# Designing a minibinder against a single-stranded DNA-binding protein

A tryptophan on a β-strand is the landmark of this site on the single-stranded DNA-binding protein from Chloroflexota. Several arginines lie nearby, and the target's acidic tail ends in a phenylalanine.

Target sequence: MNKLILIGNLGRDPEMNYTQQGVAVTKFSLAVSRTSRSSTGERQTETEWFNITAWRQLAETCASYLKKGQKVYIEGRLQSRKYTDRNGVERTAYDVIANEMEMLTPKNQQPSDGGSDSYLNGPDDDGLGDLEDHPF

The starting design is an 86-residue minibinder with three helices: GREEIEAIIRMLIRMLRALNVEIDQAYSRLYYLENAEDRDGREIRRVKRRIERLERMYSRVQSILYRFLEENGLDPDDVKREYYNQ

Here is the predicted structure of the unmutated complex.
Amino acid sequence: MNKLILIGNLGRDPEMNYTQQGVAVTKFSLAVSRTSRSSTGERQTETEWFNITAWRQLAETCASYLKKGQKVYIEGRLQSRKYTDRNGVERTAYDVIANEMEMLTPKNQQPSDGGSDSYLNGPDDDGLGDLEDHPF
Amino acid sequence: GREEIEAIIRMLIRMLRALNVEIDQAYSRLYYLENAEDRDGREIRRVKRRIERLERMYSRVQSILYRFLEENGLDPDDVKREYYNQ
């Protein structure tokens, strides 16, 4: 089984593109932090960055609704690729291919948007309204 | 009965989700193969054929699910809401 579950914050707004075949792809980075204590009891924060790639419908959903700083849940698979750096050394890059995304920052409390989105939590929301364009 | 109907729906939806995972992973692999400086044309064709097979299988399973829902008087939109709200 290859499954990765991440909760973290976007480092910047997602970048959406279309391939030559017209397939939507959205890329963003996710900062996943943990807090620990040093030997002196001082609070320390360690942050790990993950490269997230979403395809097709999920790509469009991510690009439409995610912004810098938002907290999200990502479920996906880890995919490795090899490359040669500028010093000729072979390296491995890791990408997370997202299969599910859930916003953990409430729409009416988004830190990067003052309030124009607050009415989207109104009674005319049909549960997870952004999923109606999902296939199954 | 009703429990058997729901079990079949869950199975078909799990199959569709598993196929989506494989399709998106194959698109990601294709993307890096096509943008590599040392392009491997044989592997690109192999991955494109895999995507075609996976997408055909997805379409077949989806058709089975929609026909099953219709035969049992179930609305696909209600089924989507149920499974995404869990």

All structures and outcomes here come from computation, and none has been measured. Each variant edits the binder and is compared with the baseline, the best design so far.

## 1. Y27F+Y84F

Q: Binder Tyr27, on helix 1, rests against target Val23, Trp55 and Arg56. Binder Tyr84, in a loop, touches target Leu131 and hydrogen-bonds to the Pro135 backbone. Does Y27F+Y84F improve predicted binding?

A: No, it is roughly neutral, and the baseline stays. Phe27 keeps the same partners, while Phe84 only grazes target Phe136. Neither hydroxyl appears essential.

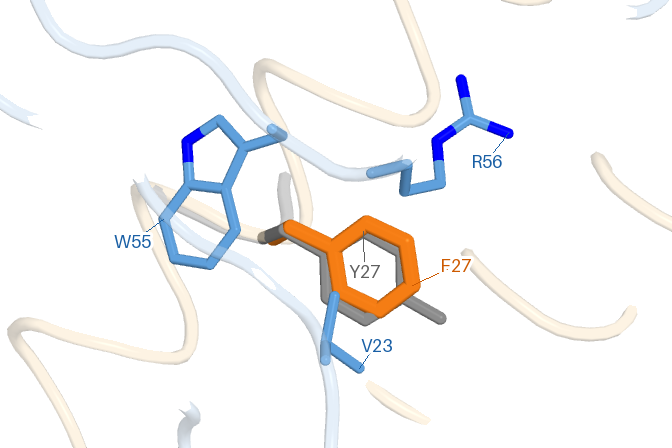
Y27F beside target Val23, Trp55 and Arg56, with the old side chain gray, the new one orange and target residues blue. The close-ups each come from a single predicted structure, whose polar contacts are dashed; only those that persist from model to model count as bonds in the text.

## 2. Y27E+Y31D

Q: Binder Tyr27 and Tyr31 both lie against target Trp55, and Tyr31 also meets target Lys27. How does Y27E+Y31D affect predicted affinity?

A: It falls sharply, and the edits are dropped. The variant cannot be placed reliably on the target. Despite the basic residues nearby, carboxylates probably make poor substitutes for rings covering a tryptophan.

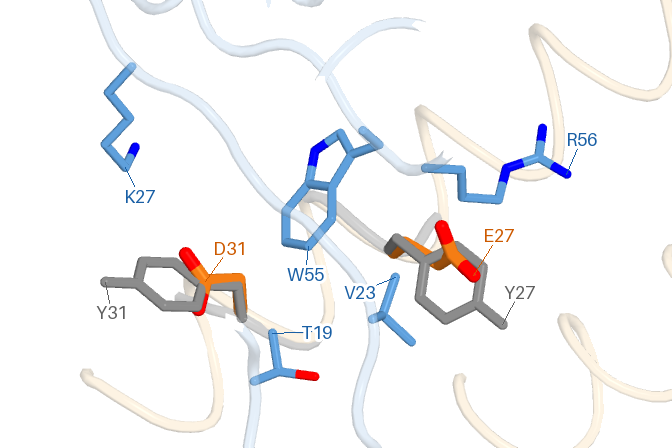
Y27E+Y31D laid onto the earlier design's pose, near target Lys27, Trp55 and Arg56.

## 3. R39Q

Q: Binder Arg39 sits in a loop and has no lasting target contact. Were the binder to carry R39Q, how would it fare?

A: Likely on par with the baseline, which stays. Gln39 is also clear of the target, so this charge seems to matter little.

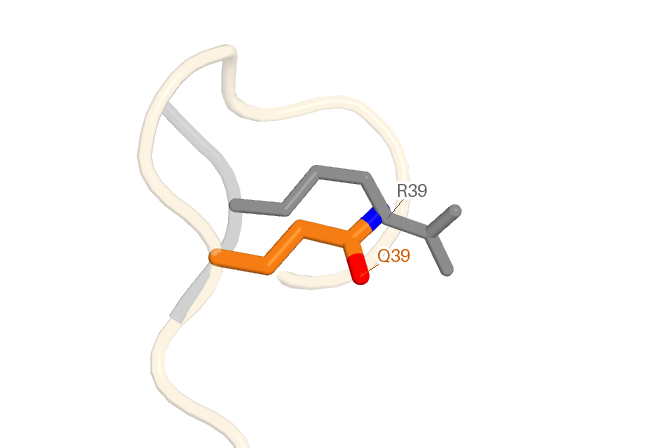
R39Q, with no target residue close enough to draw.

## 4. S28F+L65I+K80Y

Q: Binder Ser28 touches target Trp55 and Ile97 and hydrogen-bonds to Gln79. Binder Leu65 (helix 2) and Lys80 (helix 3) flank target Phe136. Would S28F+L65I+K80Y be preferred over the baseline?

A: No, the baseline is predicted to bind far better. No dependable pose emerges, so contacts cannot show which edit is responsible.

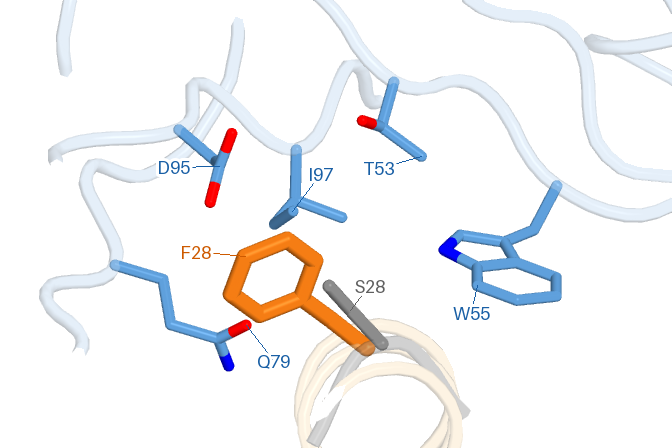
S28F laid onto the earlier design's pose, near target Trp55, Gln79 and Ile97.

## 5. D24N

Q: Binder Asp24, on helix 1, lies against target Trp55 and forms a salt bridge with Arg56. Does D24N improve predicted binding?

A: Yes, and it becomes the baseline. Asn24 keeps the contact with target Trp55 and hydrogen-bonds to Arg56 and Asn99. An amide both donates and accepts hydrogen bonds, which may suit this spot better than a charge pressed against a tryptophan.

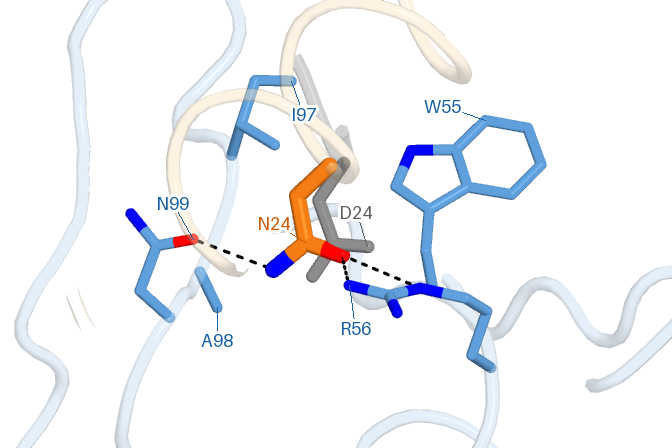
D24N among target Trp55, Arg56 and Asn99.

## 6. N20D+E34R

Q: On helix 1, binder Asn20 hydrogen-bonds to target Arg56, and binder Glu34 to target Gln21. What does N20D+E34R do to predicted affinity?

A: It drops steeply, so the baseline stays. The binder's placement becomes uncertain. Arginine at 34 might disrupt the bond to target Gln21 or be repelled by this basic face, but the two edits are not separated here.

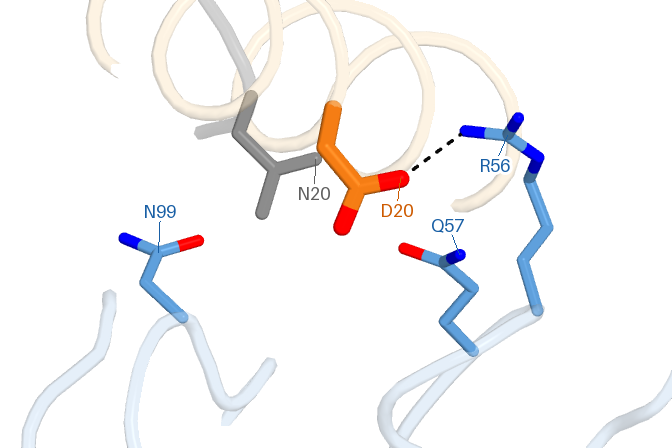
N20D near target Arg56, Gln57 and Asn99.

## 7. V21A+Q25M

Q: Binder Val21 touches target Arg77 and Asn99, while binder Gln25 only brushes target Arg77, Gln79 and Ile97. With V21A+Q25M, how would the binder fare?

A: Likely better, and both edits are carried forward. Met25 settles against all the residues glutamine brushed, and its backbone hydrogen-bonds to target Gln79. Ala21 keeps target Arg77, and binder Asn24 gains a bond to the target's Ala98 backbone. A flexible nonpolar chain plausibly fills this patch better, though the edits share the credit.

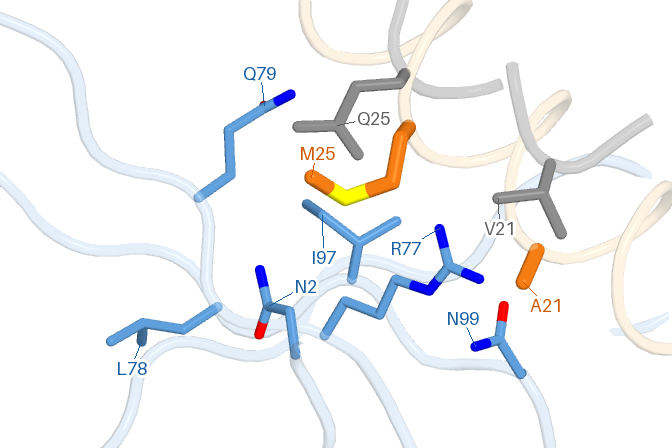
Q25M and V21A near target Arg77, Gln79, Ile97 and Asn99.

## 8. E22D+Y84R

Q: Binder Glu22 forms a salt bridge with target Arg77, and binder Tyr84 leans on target Leu131 and His134. Would E22D+Y84R be favored over the baseline?

A: Yes, it is predicted to bind better and becomes the baseline. Asp22 preserves the bridge, while Arg84 only skims target Glu100, Leu128 and Leu131. Binder Arg17 loses its bridge to target Glu100. These contacts do not explain the gain, although a positive charge may suit the acidic tail.

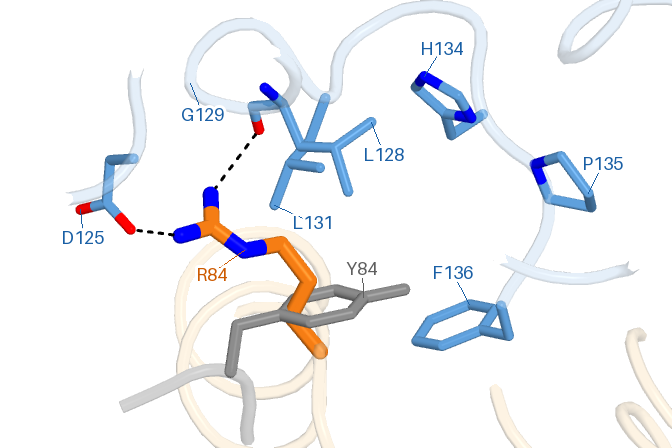
Y84R near target Leu128, Leu131 and His134.

## 9. Y31L+L65M

Q: Binder Tyr31 contacts target Lys27 and Trp55, and binder Leu65 contacts target Phe136. Does Y31L+L65M strengthen predicted binding?

A: No, it is about even, and neither edit is kept. Leu31 still covers target Trp55 but loses Lys27, and Met65 stays against Phe136. Other nonpolar side chains can apparently do both jobs.

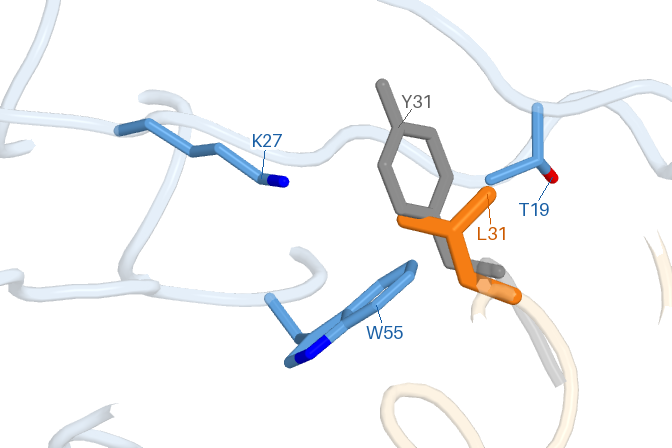
Y31L beside target Thr19, Lys27 and Trp55.

## 10. N20D+Y32N+E70A

Q: Binder Asn20 hydrogen-bonds to target Arg56. Binder Tyr32 bonds to target Lys27 and rests on Arg81, while binder Glu70, on helix 2, has no regular partner. How does N20D+Y32N+E70A affect predicted affinity?

A: There is no discernible effect, and the baseline stays. Asp20 forms a salt bridge with target Arg56, Asn32 keeps only Arg81, and Ala70 remains out of contact. Since N20D is tolerated here, E34R is the likelier cause in variant 6, though the backgrounds differ.

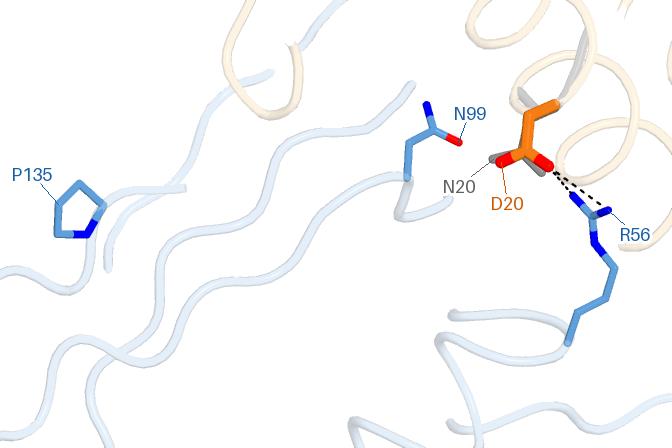
N20D with target Arg56, Asn99 and Pro135.

## 11. I23W+Q62A+L65M

Q: Binder Ile23 lies against target Arg56. On helix 2, binder Gln62 grazes target Phe136 and Leu65 contacts it fully. Were the binder to carry I23W+Q62A+L65M, how would it compare?

A: Likely level with the baseline, so nothing is kept. Trp23 reaches target Trp55 as well as Arg56, Met65 holds Phe136, and Ala62 loses touch. The pose shifts, and binder Asn20, Asn24 and Tyr27 each lose an interaction with target Arg56. Gains and losses may cancel.

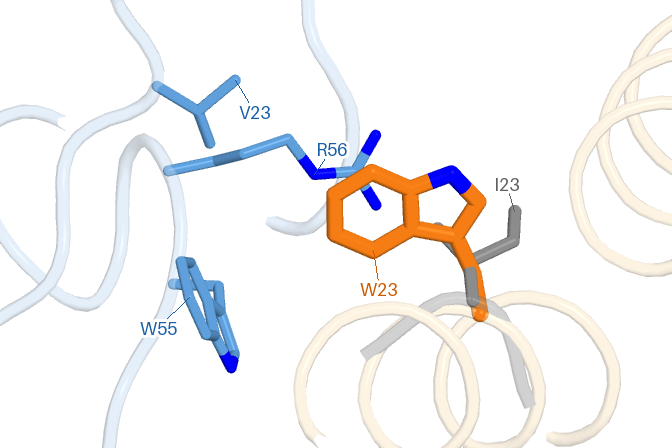
I23W near target Val23, Trp55 and Arg56.

## 12. Y32D+Y66Q

Q: Binder Tyr32 engages target Lys27 and Arg81, and binder Tyr66, on helix 2, lies against target Phe136. Would Y32D+Y66Q be preferred?

A: No, neither design is predicted to bind better, so the baseline stays. Asp32 only brushes target Gln79 and Arg81, and Gln66 leaves the target. Both rings seem dispensable, perhaps because other residues still surround target Phe136 and position 32 is peripheral.

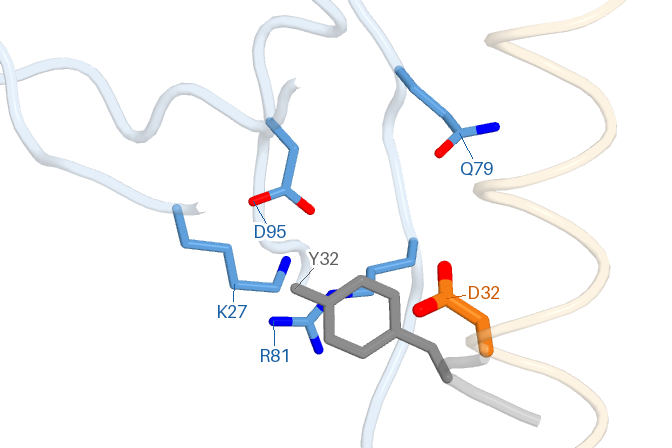
Y32D near target Lys27, Gln79, Arg81 and Asp95.

## 13. N24D+M25H+Y27V

Q: Binder Asn24 touches target Trp55 and bonds to Arg56, Ala98 and Asn99. Binder Met25 covers target Arg77, Gln79 and Ile97, and binder Tyr27 spans target Val23, Trp55 and Arg56. Does N24D+M25H+Y27V improve predicted binding?

A: No, it makes it far worse, and the edits are discarded. Asp24 regains the bridge to target Arg56 but loses Ala98 and Asn99. His25 holds only target Gln79, and Val27 only Trp55. Variant 5 suggests that reverting position 24 costs something, and thinner nonpolar contact probably adds to the loss.

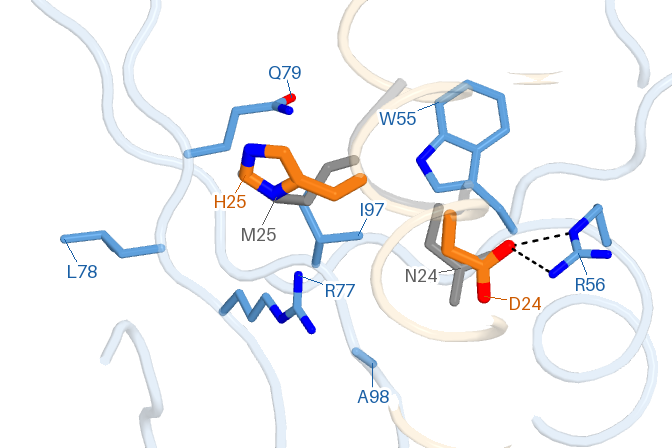
M25H and N24D near target Trp55, Arg56, Gln79 and Ile97.

## 14. M25P+Y31H+L65Y

Q: Binder Met25 contacts target Arg77, Gln79 and Ile97. Binder Tyr31 meets target Lys27 and Trp55, and binder Leu65 meets target Phe136. What is the effect of M25P+Y31H+L65Y on predicted affinity?

A: It decreases greatly, and the baseline stays. Pro25 loses target Gln79, including the backbone hydrogen bond, and His31 keeps only Trp55. Binder Tyr65 and Leu16 both lose target Phe136. Proline may distort helix 1 and tyrosine may fit poorly at 65, but neither is tested alone.

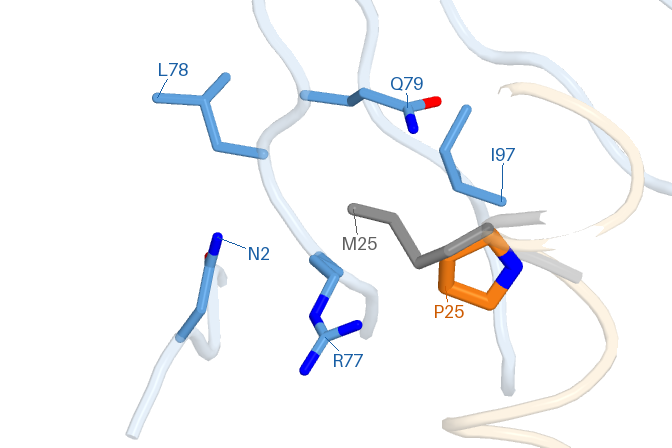
M25P near target Arg77, Gln79 and Ile97.

## 15. Q62A

Q: Binder Gln62 makes only glancing contact with target Phe136. With Q62A alone, how would the binder fare?

A: Likely the same as the baseline, which stays. Ala62 makes no lasting contact, suggesting that the glutamine contributes little.

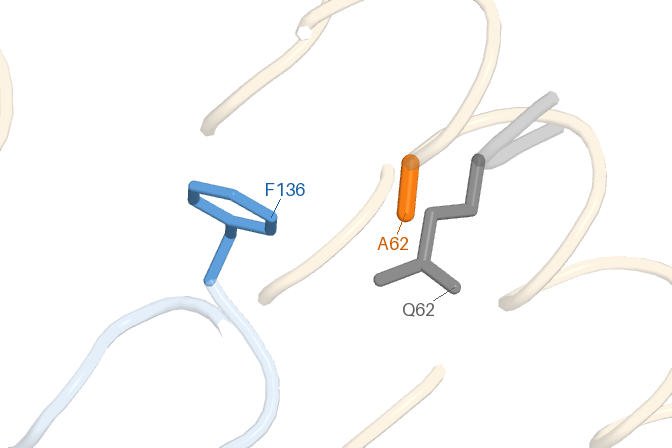
Q62A near target Phe136.

## 16. S28W+K80H+R84W

Q: Binder Ser28 touches target Trp55 and Ile97. Binder Lys80 contacts target Leu131 and Phe136 and bonds to the tail's backbone, while binder Arg84 skims target Glu100, Leu128 and Leu131. Would S28W+K80H+R84W be preferred over the baseline?

A: No, they are predicted to bind about equally, and nothing is kept. Trp28 adds target Gln79, Arg81 and Asp95, His80 meets Pro135 and Phe136, and Trp84 meets Glu100 and Phe136. Lost contacts at binder Ala21, Met25 and Tyr31 may offset these. Position 28 can accommodate a large ring here, so bulk there is an insufficient explanation for variant 4.

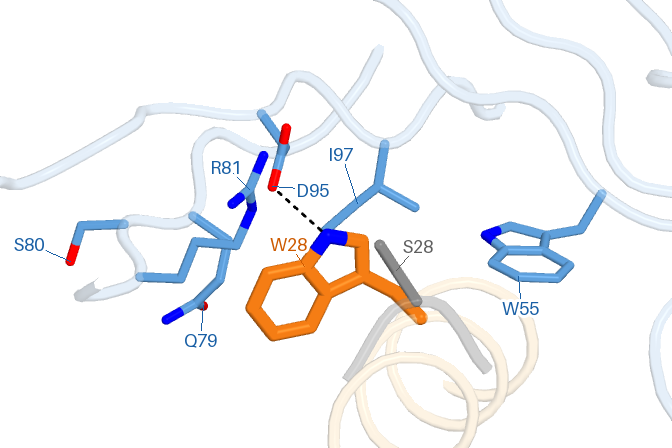
S28W among target Trp55, Gln79, Arg81, Asp95 and Ile97.

## 17. A18G+Y32Q+L65I

Q: Binder Ala18, on helix 1, grazes target Arg77. Binder Tyr32 engages target Lys27 and Arg81, and binder Leu65 contacts target Phe136. Does A18G+Y32Q+L65I improve predicted binding?

A: Yes, and all three edits are carried forward. Gln32 keeps target Arg81 and hydrogen-bonds to Gln79, a bond that the shorter Asn32 and Asp32 do not make. Gly18 still grazes target Arg77. Ile65 stays against target Phe136, which also gains binder Leu69 and a backbone bond from binder Arg17. Glutamine's reach may help, but no edit is isolated.

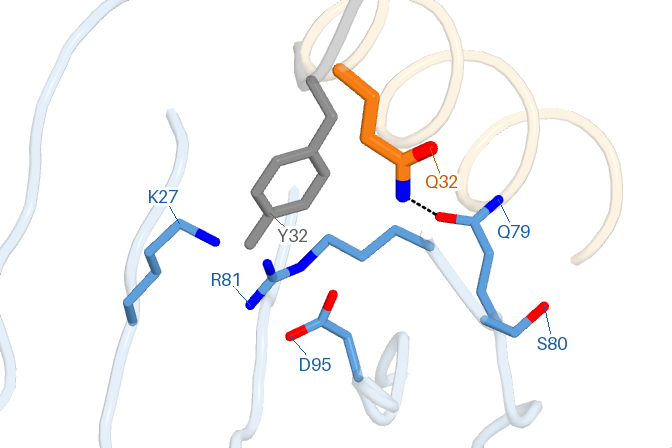
Y32Q near target Lys27, Gln79 and Arg81.

## 18. Y31W

Q: Binder Tyr31 now rests against target Thr19 and Trp55. How does Y31W affect predicted affinity?

A: It makes no discernible difference, and the baseline stays. Trp31 has the same partners, so the larger ring apparently adds nothing useful.

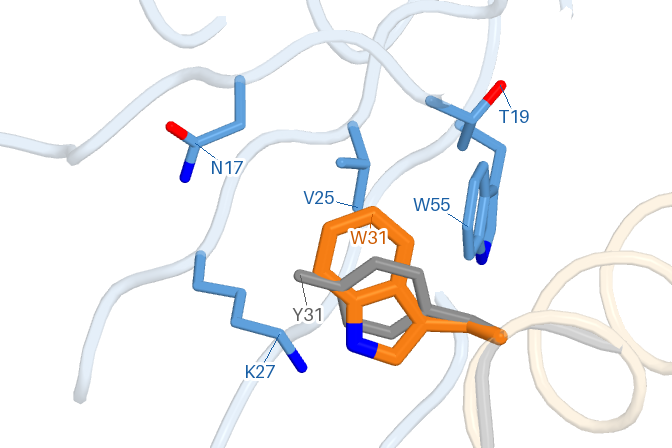
Y31W beside target Thr19 and Trp55.

## What the target wants from a binder

The best design is variant 17, carrying A18G+V21A+E22D+D24N+Q25M+Y32Q+L65I+Y84R. It is predicted to bind far better than the starting design, with a confidently modelled interface.

Final sequence: GREEIEAIIRMLIRMLRGLNADINMAYSRLYQLENAEDRDGREIRRVKRRIERLERMYSRVQSIIYRFLEENGLDPDDVKREYRNQ

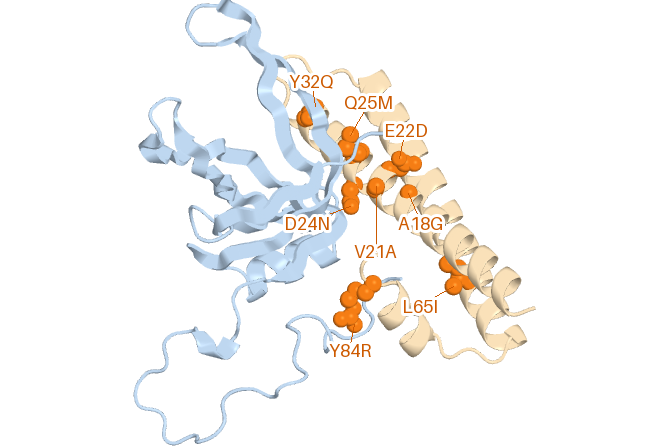
The final complex, with the target pale blue, the binder pale orange and side chains that differ from the start as orange spheres.

The predictions favor helix 1 lying across the target's strands around Trp55. The clearest preference is for asparagine over aspartate at binder position 24, linking target Arg56, Ala98 and Asn99. They also favor methionine at 25 against target Arg77, Gln79 and Ile97, a tyrosine or phenylalanine at 27, and a sizeable hydrophobic side chain at 31.

Polar binder residues border this core: Asn20 at target Arg56, Asp22 at Arg77, Gln32 at Gln79 and Glu34 at Gln21. At the tail, binder Ile13, Leu16, Ile65, Tyr66, Leu69 and Val79 form a largely nonpolar pocket for target Phe136. Binder Lys80 bonds to the tail's backbone, and Arg84 pairs with target Asp126.

The predictions argue against acids at binder positions 27 and 31 together. Arginine at 34, proline or histidine at 25, valine at 27, histidine at 31, phenylalanine at 28 and tyrosine at 65 or 80 are also suspect, though each appears only alongside other edits. Extra bulk at 23, 28 or 31 brings no predicted gain in these variants, even when it adds contacts.